Nanobody variants against a SUEL-type lectin domain

A phenylalanine on a strand of the target, with other aromatic side chains nearby, touches all three CDR loops of the starting nanobody. The target is a SUEL-type lectin domain-containing protein from Nothobranchius, possibly just one domain of it.

Target sequence: MASGLLFLLLLGIGGNMFSEAVSPIDHLIVCEDSMAELKCPQDQGIHVYYAVYGRHDTTTCSFGRPPSQLQNVTCFSFTKLITKNCNGKYNCRITASNSEFGDPCVGTYKYLDVAYSCMYPL

Starting nanobody: EVQLVESGGGLVQPGGSLTLSCAASGFTISSSNVAWYRQAPGKKRELVAGVTIFGRTGYMDSVKGRFTISRDNAKNSVYLQMNSLRAEDTAVYYCAAWDLDDPDLDYWGQGTLVTVSS

Modelled complex:
Amino acid sequence: MASGLLFLLLLGIGGNMFSEAVSPIDHLIVCEDSMAELKCPQDQGIHVYYAVYGRHDTTTCSFGRPPSQLQNVTCFSFTKLITKNCNGKYNCRITASNSEFGDPCVGTYKYLDVAYSCMYPL
Amino acid sequence: EVQLVESGGGLVQPGGSLTLSCAASGFTISSSNVAWYRQAPGKKRELVAGVTIFGRTGYMDSVKGRFTISRDNAKNSVYLQMNSLRAEDTAVYYCAAWDLDDPDLDYWGQGTLVTVSS
């Protein structure tokens, strides 16, 4: 019962125990040429809200990079590849590379920015 | 019943400005990733600007600093403000919204022509 799980949360039992549990949105950042993994419990599937390959700040994935590679913070490319390959799976591995996503801004060190959640099957 | 309708295209001189509008009906555009694309004759369609469902914006390099994408939730619309227009910006401009549940299902407008010429 949805109210029962919410009731438990209100009693300070901790965690999200209500039956209408809000699946937290995970923000996954993967630096260019790195691999990362989208993960959900085995009884839930990945649901992608967006995936963007580019750069939108100067500090993310900046270690060891010349400042000239960090200045373009409006580097932006939507990709459906993560959605197509990962939605519905409980586990999915991704390499953030120009060969996979194209290069929206040559000379900028980029990263993959994915927003997703874990959802029960419908 | 789901529609995207672009407006605001036209003929403009170099250095001029235009505001393109993308009005949605049949769904709430603020719950979608939205992008402007353009296609010039003989060229591939290219992404110009985008806004995510969480409000993050981005632009192709050649329009950065000249174009601004924005949302107006009260009007269920997305805009592209285009300033300092150049001949190379001449193209048909399309608004697209991305379905979160089916990645192969996009909604596209009919396109609006922007011509930058003396």

All structures and changes in binding described here are computed, and none is measured in a laboratory. Numbering is sequential along each chain, without an antibody scheme. Every mutation is in the binder, and each variant is built on and compared with the incumbent, the best design so far.

What does Y59H do in CDR2, where the binder's Tyr59 rests against target Thr74 and shares a backbone hydrogen bond with it?

Prediction: The variant is predicted to bind more tightly and becomes the incumbent. His59 keeps the same interactions, so the contacts do not explain the gain.

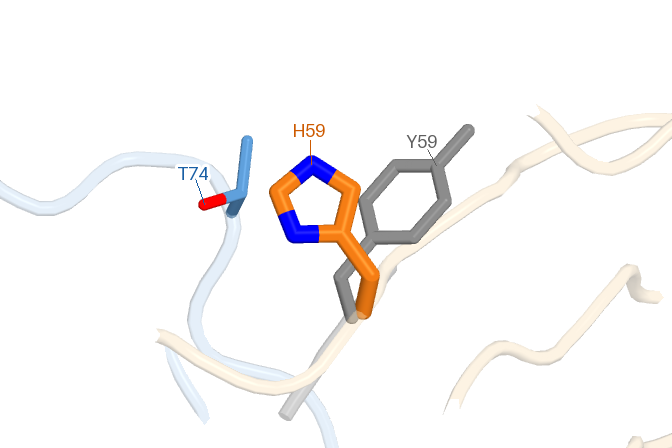
Y59H beside target Thr74, with the old side chain in gray, the new one in orange and the target in blue. Here and below, any dashes link polar atoms that lie close in one sampled model; only those that persist from model to model count as bonds in the text.

How does D106W fare in CDR3, replacing an aspartate that forms a salt bridge with target Lys80?

Prediction: Predicted affinity is much lower. The tryptophan lies against Lys80 but offers it no negative charge, which probably accounts for the loss.

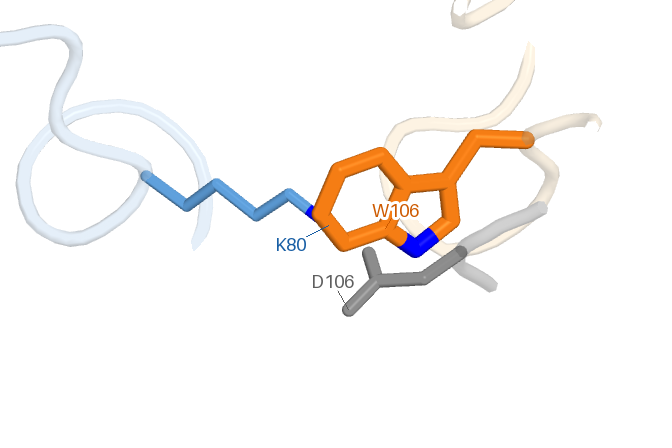
D106W beside target Lys80.

The binder's Gly58, in CDR2, only grazes target Thr74 and Phe76. What happens with G58V?

Prediction: It comes out far behind in the prediction, with no reliable placement on the target. There may be too little room for a branched side chain, or the backbone may need glycine's flexibility.

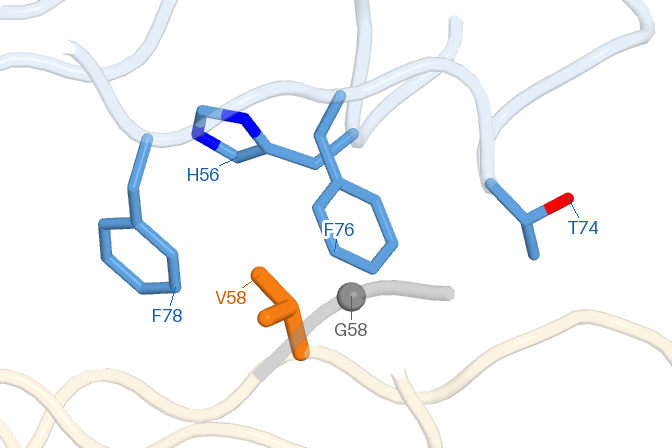
G58V with target His56, Thr74, Phe76 and Phe78.

What follows from N33H in CDR1, where the asparagine hydrogen-bonds to the backbone of target Tyr49 and sits against target Phe78?

Prediction: The variant is predicted to bind far more weakly, and its position on the target is uncertain. A rigid ring probably cannot reproduce the small amide's fit against the backbone.

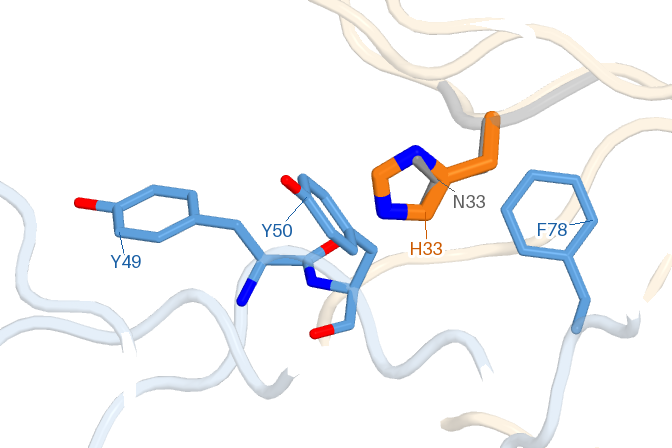
N33H laid onto the earlier design's pose, with target Tyr49, Tyr50 and Phe78.

In CDR2, the binder's Phe54 nestles against target Ile25, Tyr49 and Tyr50. What is the effect of F54W?

Prediction: Predicted affinity is far lower. Tryptophan keeps those partners and also reaches target His27 and Ala115, so the contacts give no clear reason. The larger ring may fit awkwardly despite touching more.

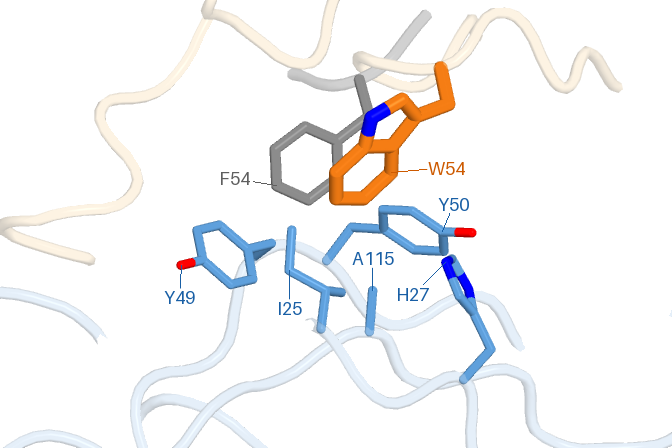
F54W among target Ile25, His27, Tyr49, Tyr50 and Ala115.

What if N33M and I53W come together? The binder's Asn33 meets target Phe78 and the Tyr49 backbone, while its Ile53, in CDR2, leans on that same tyrosine.

Prediction: The pair falls far behind in the prediction, and no dependable complex emerges. Methionine lacks the hydrogen-bonding amide and tryptophan adds bulk, so either could be responsible.

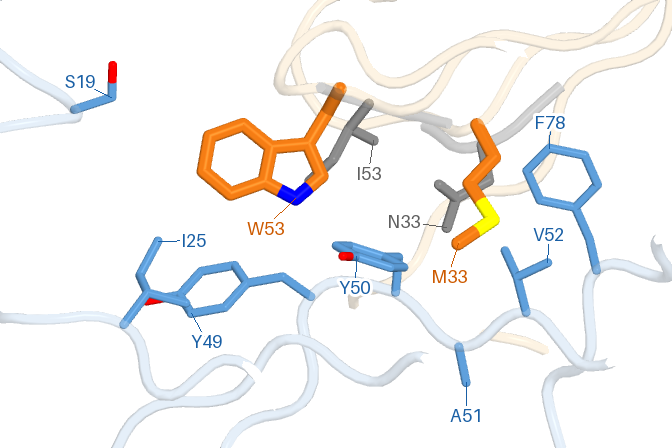
N33M and I53W with target residues including Ile25, Tyr49, Tyr50 and Phe78.

The binder's Arg56, in CDR2, touches target Val52, hydrogen-bonds to target His56 and forms a salt bridge with target Asp113. How does R56L compare?

Prediction: Predicted affinity is higher, and R56L joins Y59H in the incumbent. Leucine gives up the polar bonds and settles against target Tyr50, Val52, His56 and Phe76. Covering this largely aromatic patch with a hydrophobic side chain seems to be worth more than the salt bridge.

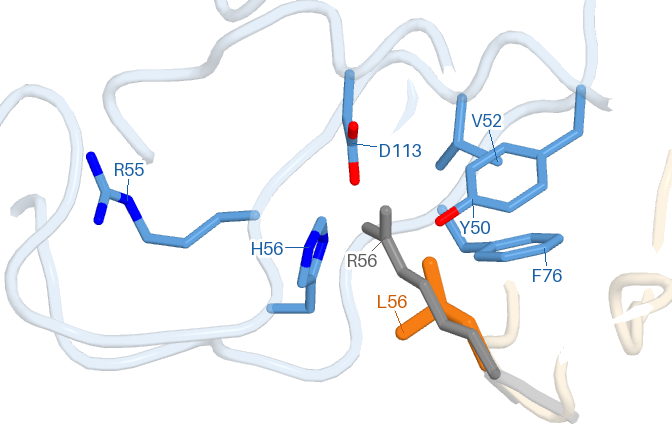
R56L with target Tyr50, Val52, His56, Phe76 and Asp113.

What comes of G58L with D104S, replacing the glycine that skims target Thr74 and Phe76 and a CDR3 aspartate salt-bridged to target Lys84?

Prediction: This variant is predicted to bind much more weakly. The leucine reaches target Val52, His56 and Phe76, while the serine has no lasting partner. Binder Asn33 and Thr52 both lose target Phe78, suggesting that leucine wedges the surfaces apart, though neither mutation is tested alone.

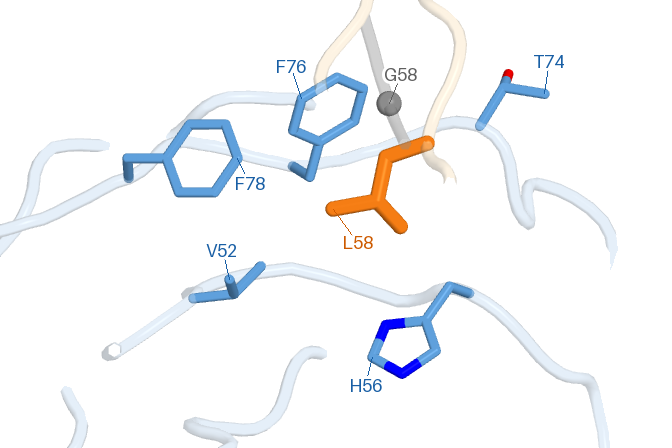
G58L with target Val52, His56, Thr74, Phe76 and Phe78.

What does V51I do to a CDR2 valine that only brushes target Phe76 and Phe78?

Prediction: Predicted affinity is about the same, and the incumbent stays. Isoleucine touches those rings just as lightly, so its extra carbon probably adds little to the interface.

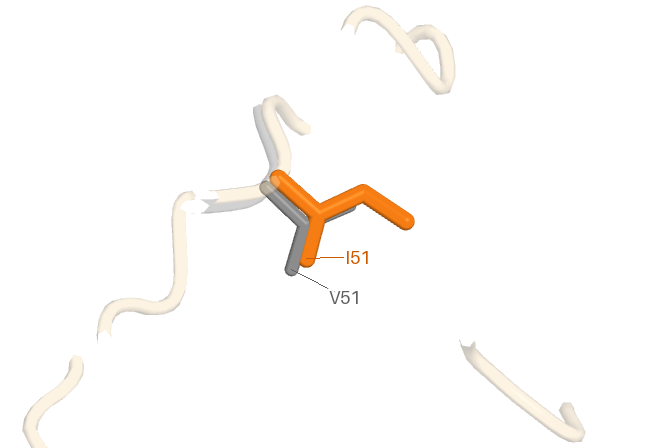
V51I, with no target residue near enough to be drawn.

The binder's His59 now rests on target Thr74 and hydrogen-bonds to it through both backbone and side chain, while binder Asp106 pairs with target Lys80. What about H59A with D106N?

Prediction: The variant comes out far behind in the prediction. Alanine retains only the backbone bond, asparagine turns the salt bridge into a hydrogen bond, and binder Thr52 loses target Phe76. Both mutations may contribute.

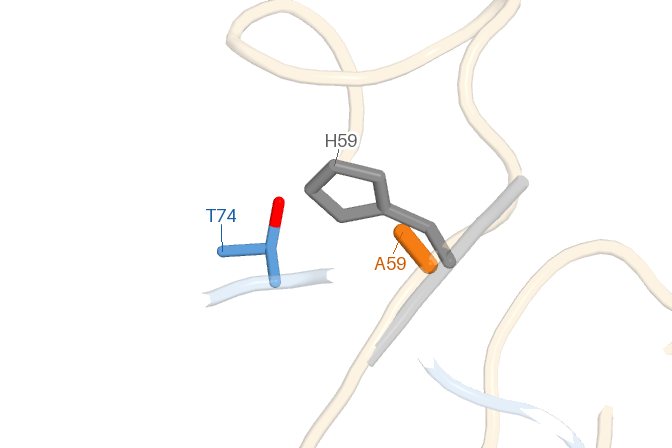
H59A beside target Thr74.

How do V34L and L100T fare together, when the CDR1 valine hardly reaches target Phe78 and the CDR3 leucine lies against target Tyr49?

Prediction: They come out ahead in the prediction, and both enter the incumbent. Leu34 and Thr100 keep much the same contacts, while binder Asp104 loses its salt bridge to target Lys84. These contacts do not explain the gain, and neither mutation can be credited alone.

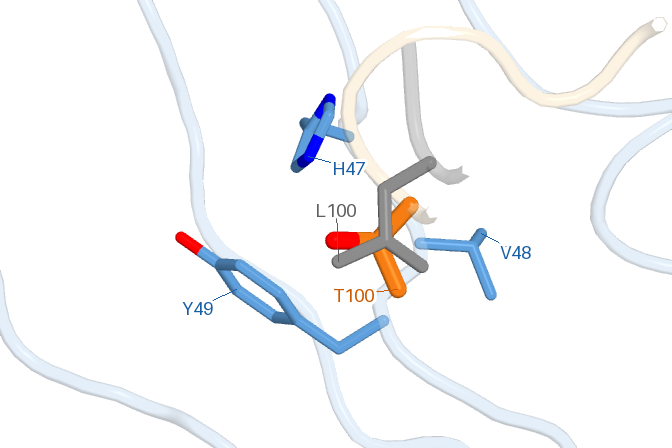
L100T with target His47, Val48 and Tyr49.

The binder's Thr52, in CDR2, sits among target Tyr50, Phe76 and Phe78. What happens when T52V swaps its hydroxyl for a methyl group?

Prediction: Predicted affinity is lower. Valine touches the same rings, but binder Ile53 loses target Tyr49 and binder Leu56 loses target Tyr50. The hydroxyl may help hold the loop in shape.

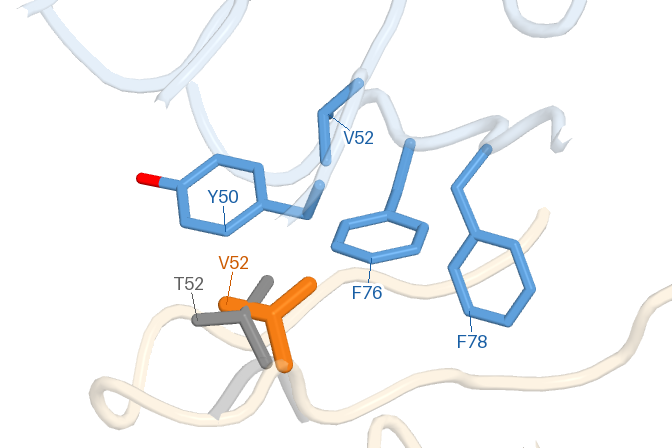
T52V with target Tyr50, Val52, Phe76 and Phe78.

What does D106W do on the present incumbent, whose Asp106 still forms a salt bridge with target Lys80?

Prediction: It is predicted to bind more weakly, though the drop is smaller than before. The new ring lies against Lys80, and binder Trp98 loses its contact with that lysine. The missing charge is again a likely cause.

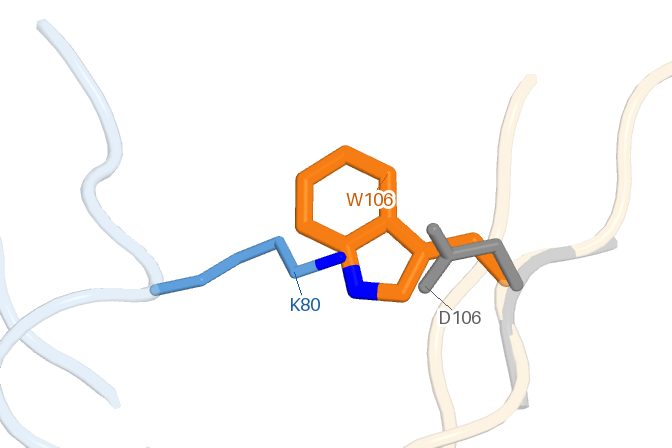
D106W next to target Lys80.

How does N33Y compare with the asparagine that bonds to the backbone of target Tyr49 and touches target Phe78?

Prediction: Predicted affinity is much lower, and the binder finds no convincing pose. As with histidine, a ring is probably too bulky to take the amide's place.

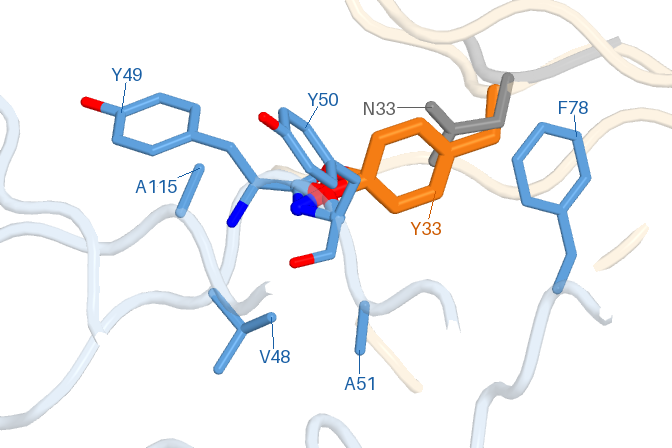
N33Y with target residues including Val48, Tyr49, Tyr50 and Phe78.

What is the effect of I53Y, where the binder's isoleucine leans on target Tyr49?

Prediction: The variant lands far behind in the prediction. The new tyrosine touches target Tyr49 and Tyr50, but binder Phe54 loses target Ile25 and Tyr49. The adjacent binder rings may compete for the same surface.

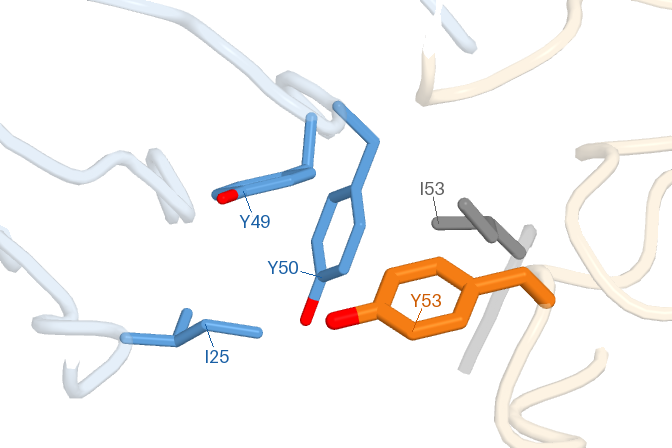
I53Y with target Ile25, Tyr49 and Tyr50.

In CDR2, the binder's Gly50 lightly touches target Phe76 and Phe78, and its Gly58 grazes target Thr74 and Phe76. What follows from G50F with G58W?

Prediction: The pair is predicted to bind far more weakly. The new rings press on those same residues, but the binder shifts, its Thr52 losing both phenylalanines and its Leu56 losing target Tyr50. The added bulk probably prevents the original close approach.

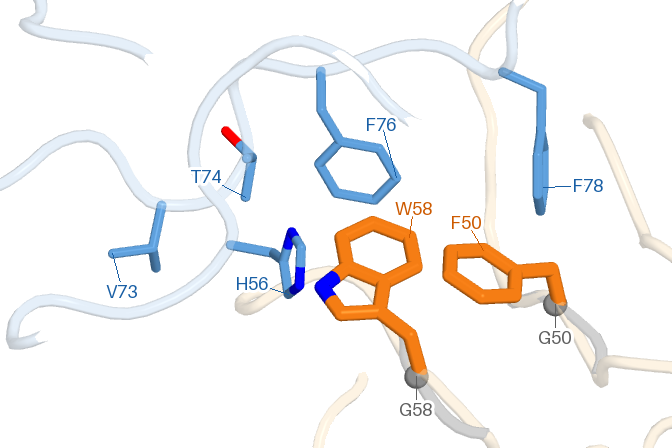
G50F and G58W, with the old binder laid onto the new pose, near target Thr74, Phe76 and Phe78.

The binder's Leu56 lies against target Tyr50, His56 and Phe76. What happens with L56N?

Prediction: Predicted affinity is far lower. Asparagine only skims Tyr50, and binder His59 loses its backbone bond and packing with target Thr74. Since asparagine is close to leucine in size, the loss of hydrophobic surface is the likely cause.

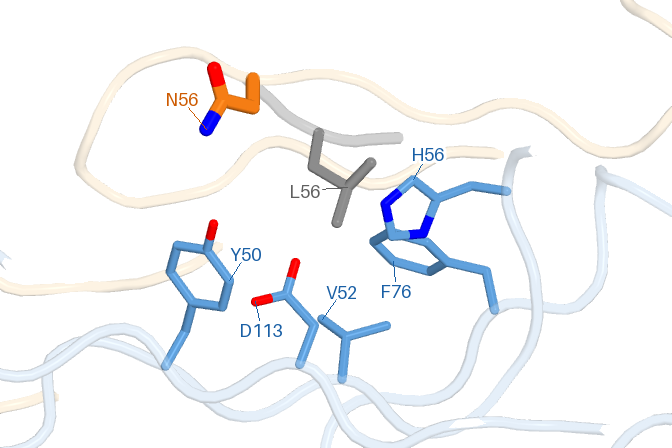
L56N with target Tyr50, Val52, His56, Phe76 and Asp113.

How does T52L fare in place of the threonine that meets target Tyr50, Phe76 and Phe78?

Prediction: It comes out far behind in the prediction. Leucine keeps those partners, but binder Asn33 loses Phe78, binder Phe54 loses Tyr50, and binder His59 loses its backbone bond to target Thr74. A longer side chain here seems to push its neighbors off the target.

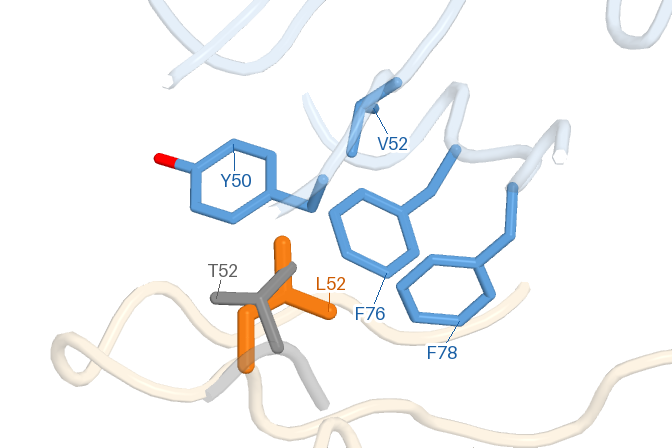
T52L with target Tyr50, Val52, Phe76 and Phe78.

What do H59L and D106Y do together, replacing the histidine hydrogen-bonded to target Thr74 and the aspartate paired with target Lys80?

Prediction: The variant is predicted to bind more weakly. Leucine keeps the packing and backbone bond with Thr74 but lacks the side-chain bond, and tyrosine scarcely reaches Lys80. Either lost polar interaction could explain the drop.

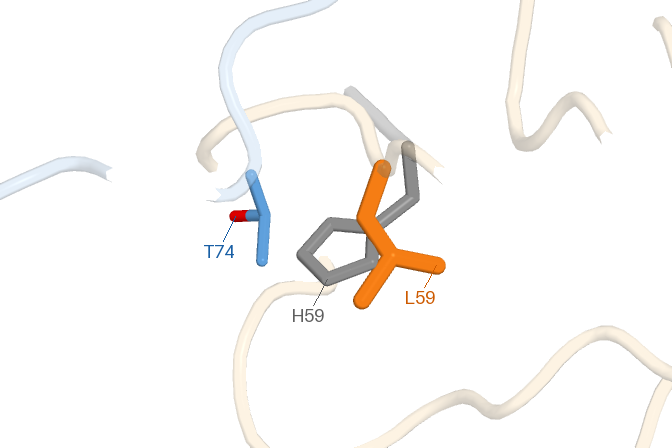
H59L beside target Thr74.

The best design overall carries V34L, R56L, Y59H and L100T. Its predicted affinity is much higher than that of the starting nanobody, and its interface is modelled with confidence.

Final sequence: EVQLVESGGGLVQPGGSLTLSCAASGFTISSSNLAWYRQAPGKKRELVAGVTIFGLTGHMDSVKGRFTISRDNAKNSVYLQMNSLRAEDTAVYYCAAWDTDDPDLDYWGQGTLVTVSS

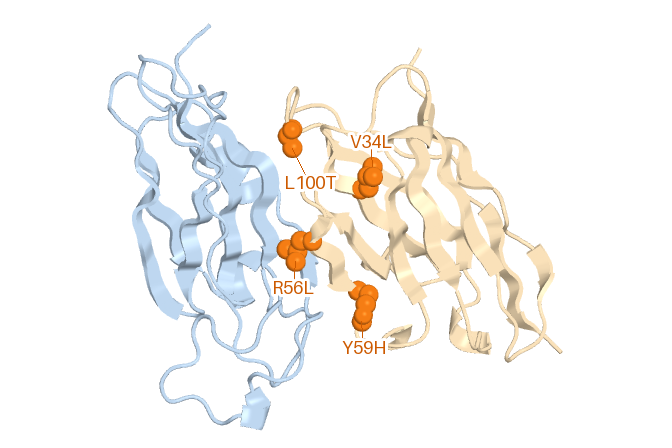
The whole final complex, with the target in pale blue, the binder in pale orange and the side chains that differ from the start as orange spheres.

What does this target want from a binder? The predictions favor a close fit over the target's aromatic Tyr49, Tyr50, Phe76 and Phe78. On the binder, that means a small amide at Asn33 to bond with the target backbone, a compact hydroxyl-bearing Thr52, an aliphatic Ile53, a ring no larger than that of Phe54, and a hydrophobic Leu56. Binder Trp98 spans target Phe78 and Lys80, although no variant tests it.

Around that patch, the predictions favor binder His59 against target Thr74 and a negative charge at binder position 106 facing target Lys80. Binder Leu34 and Thr100 are supported only as a pair, and the salt bridges to target Asp113 and Lys84 appear dispensable. The predictions argue for keeping binder Gly58, and probably Gly50, and for avoiding extra bulk at binder positions 33, 52, 53 and 54 or a short polar side chain at 56. Larger side chains often gain contacts here while costing their neighbors theirs.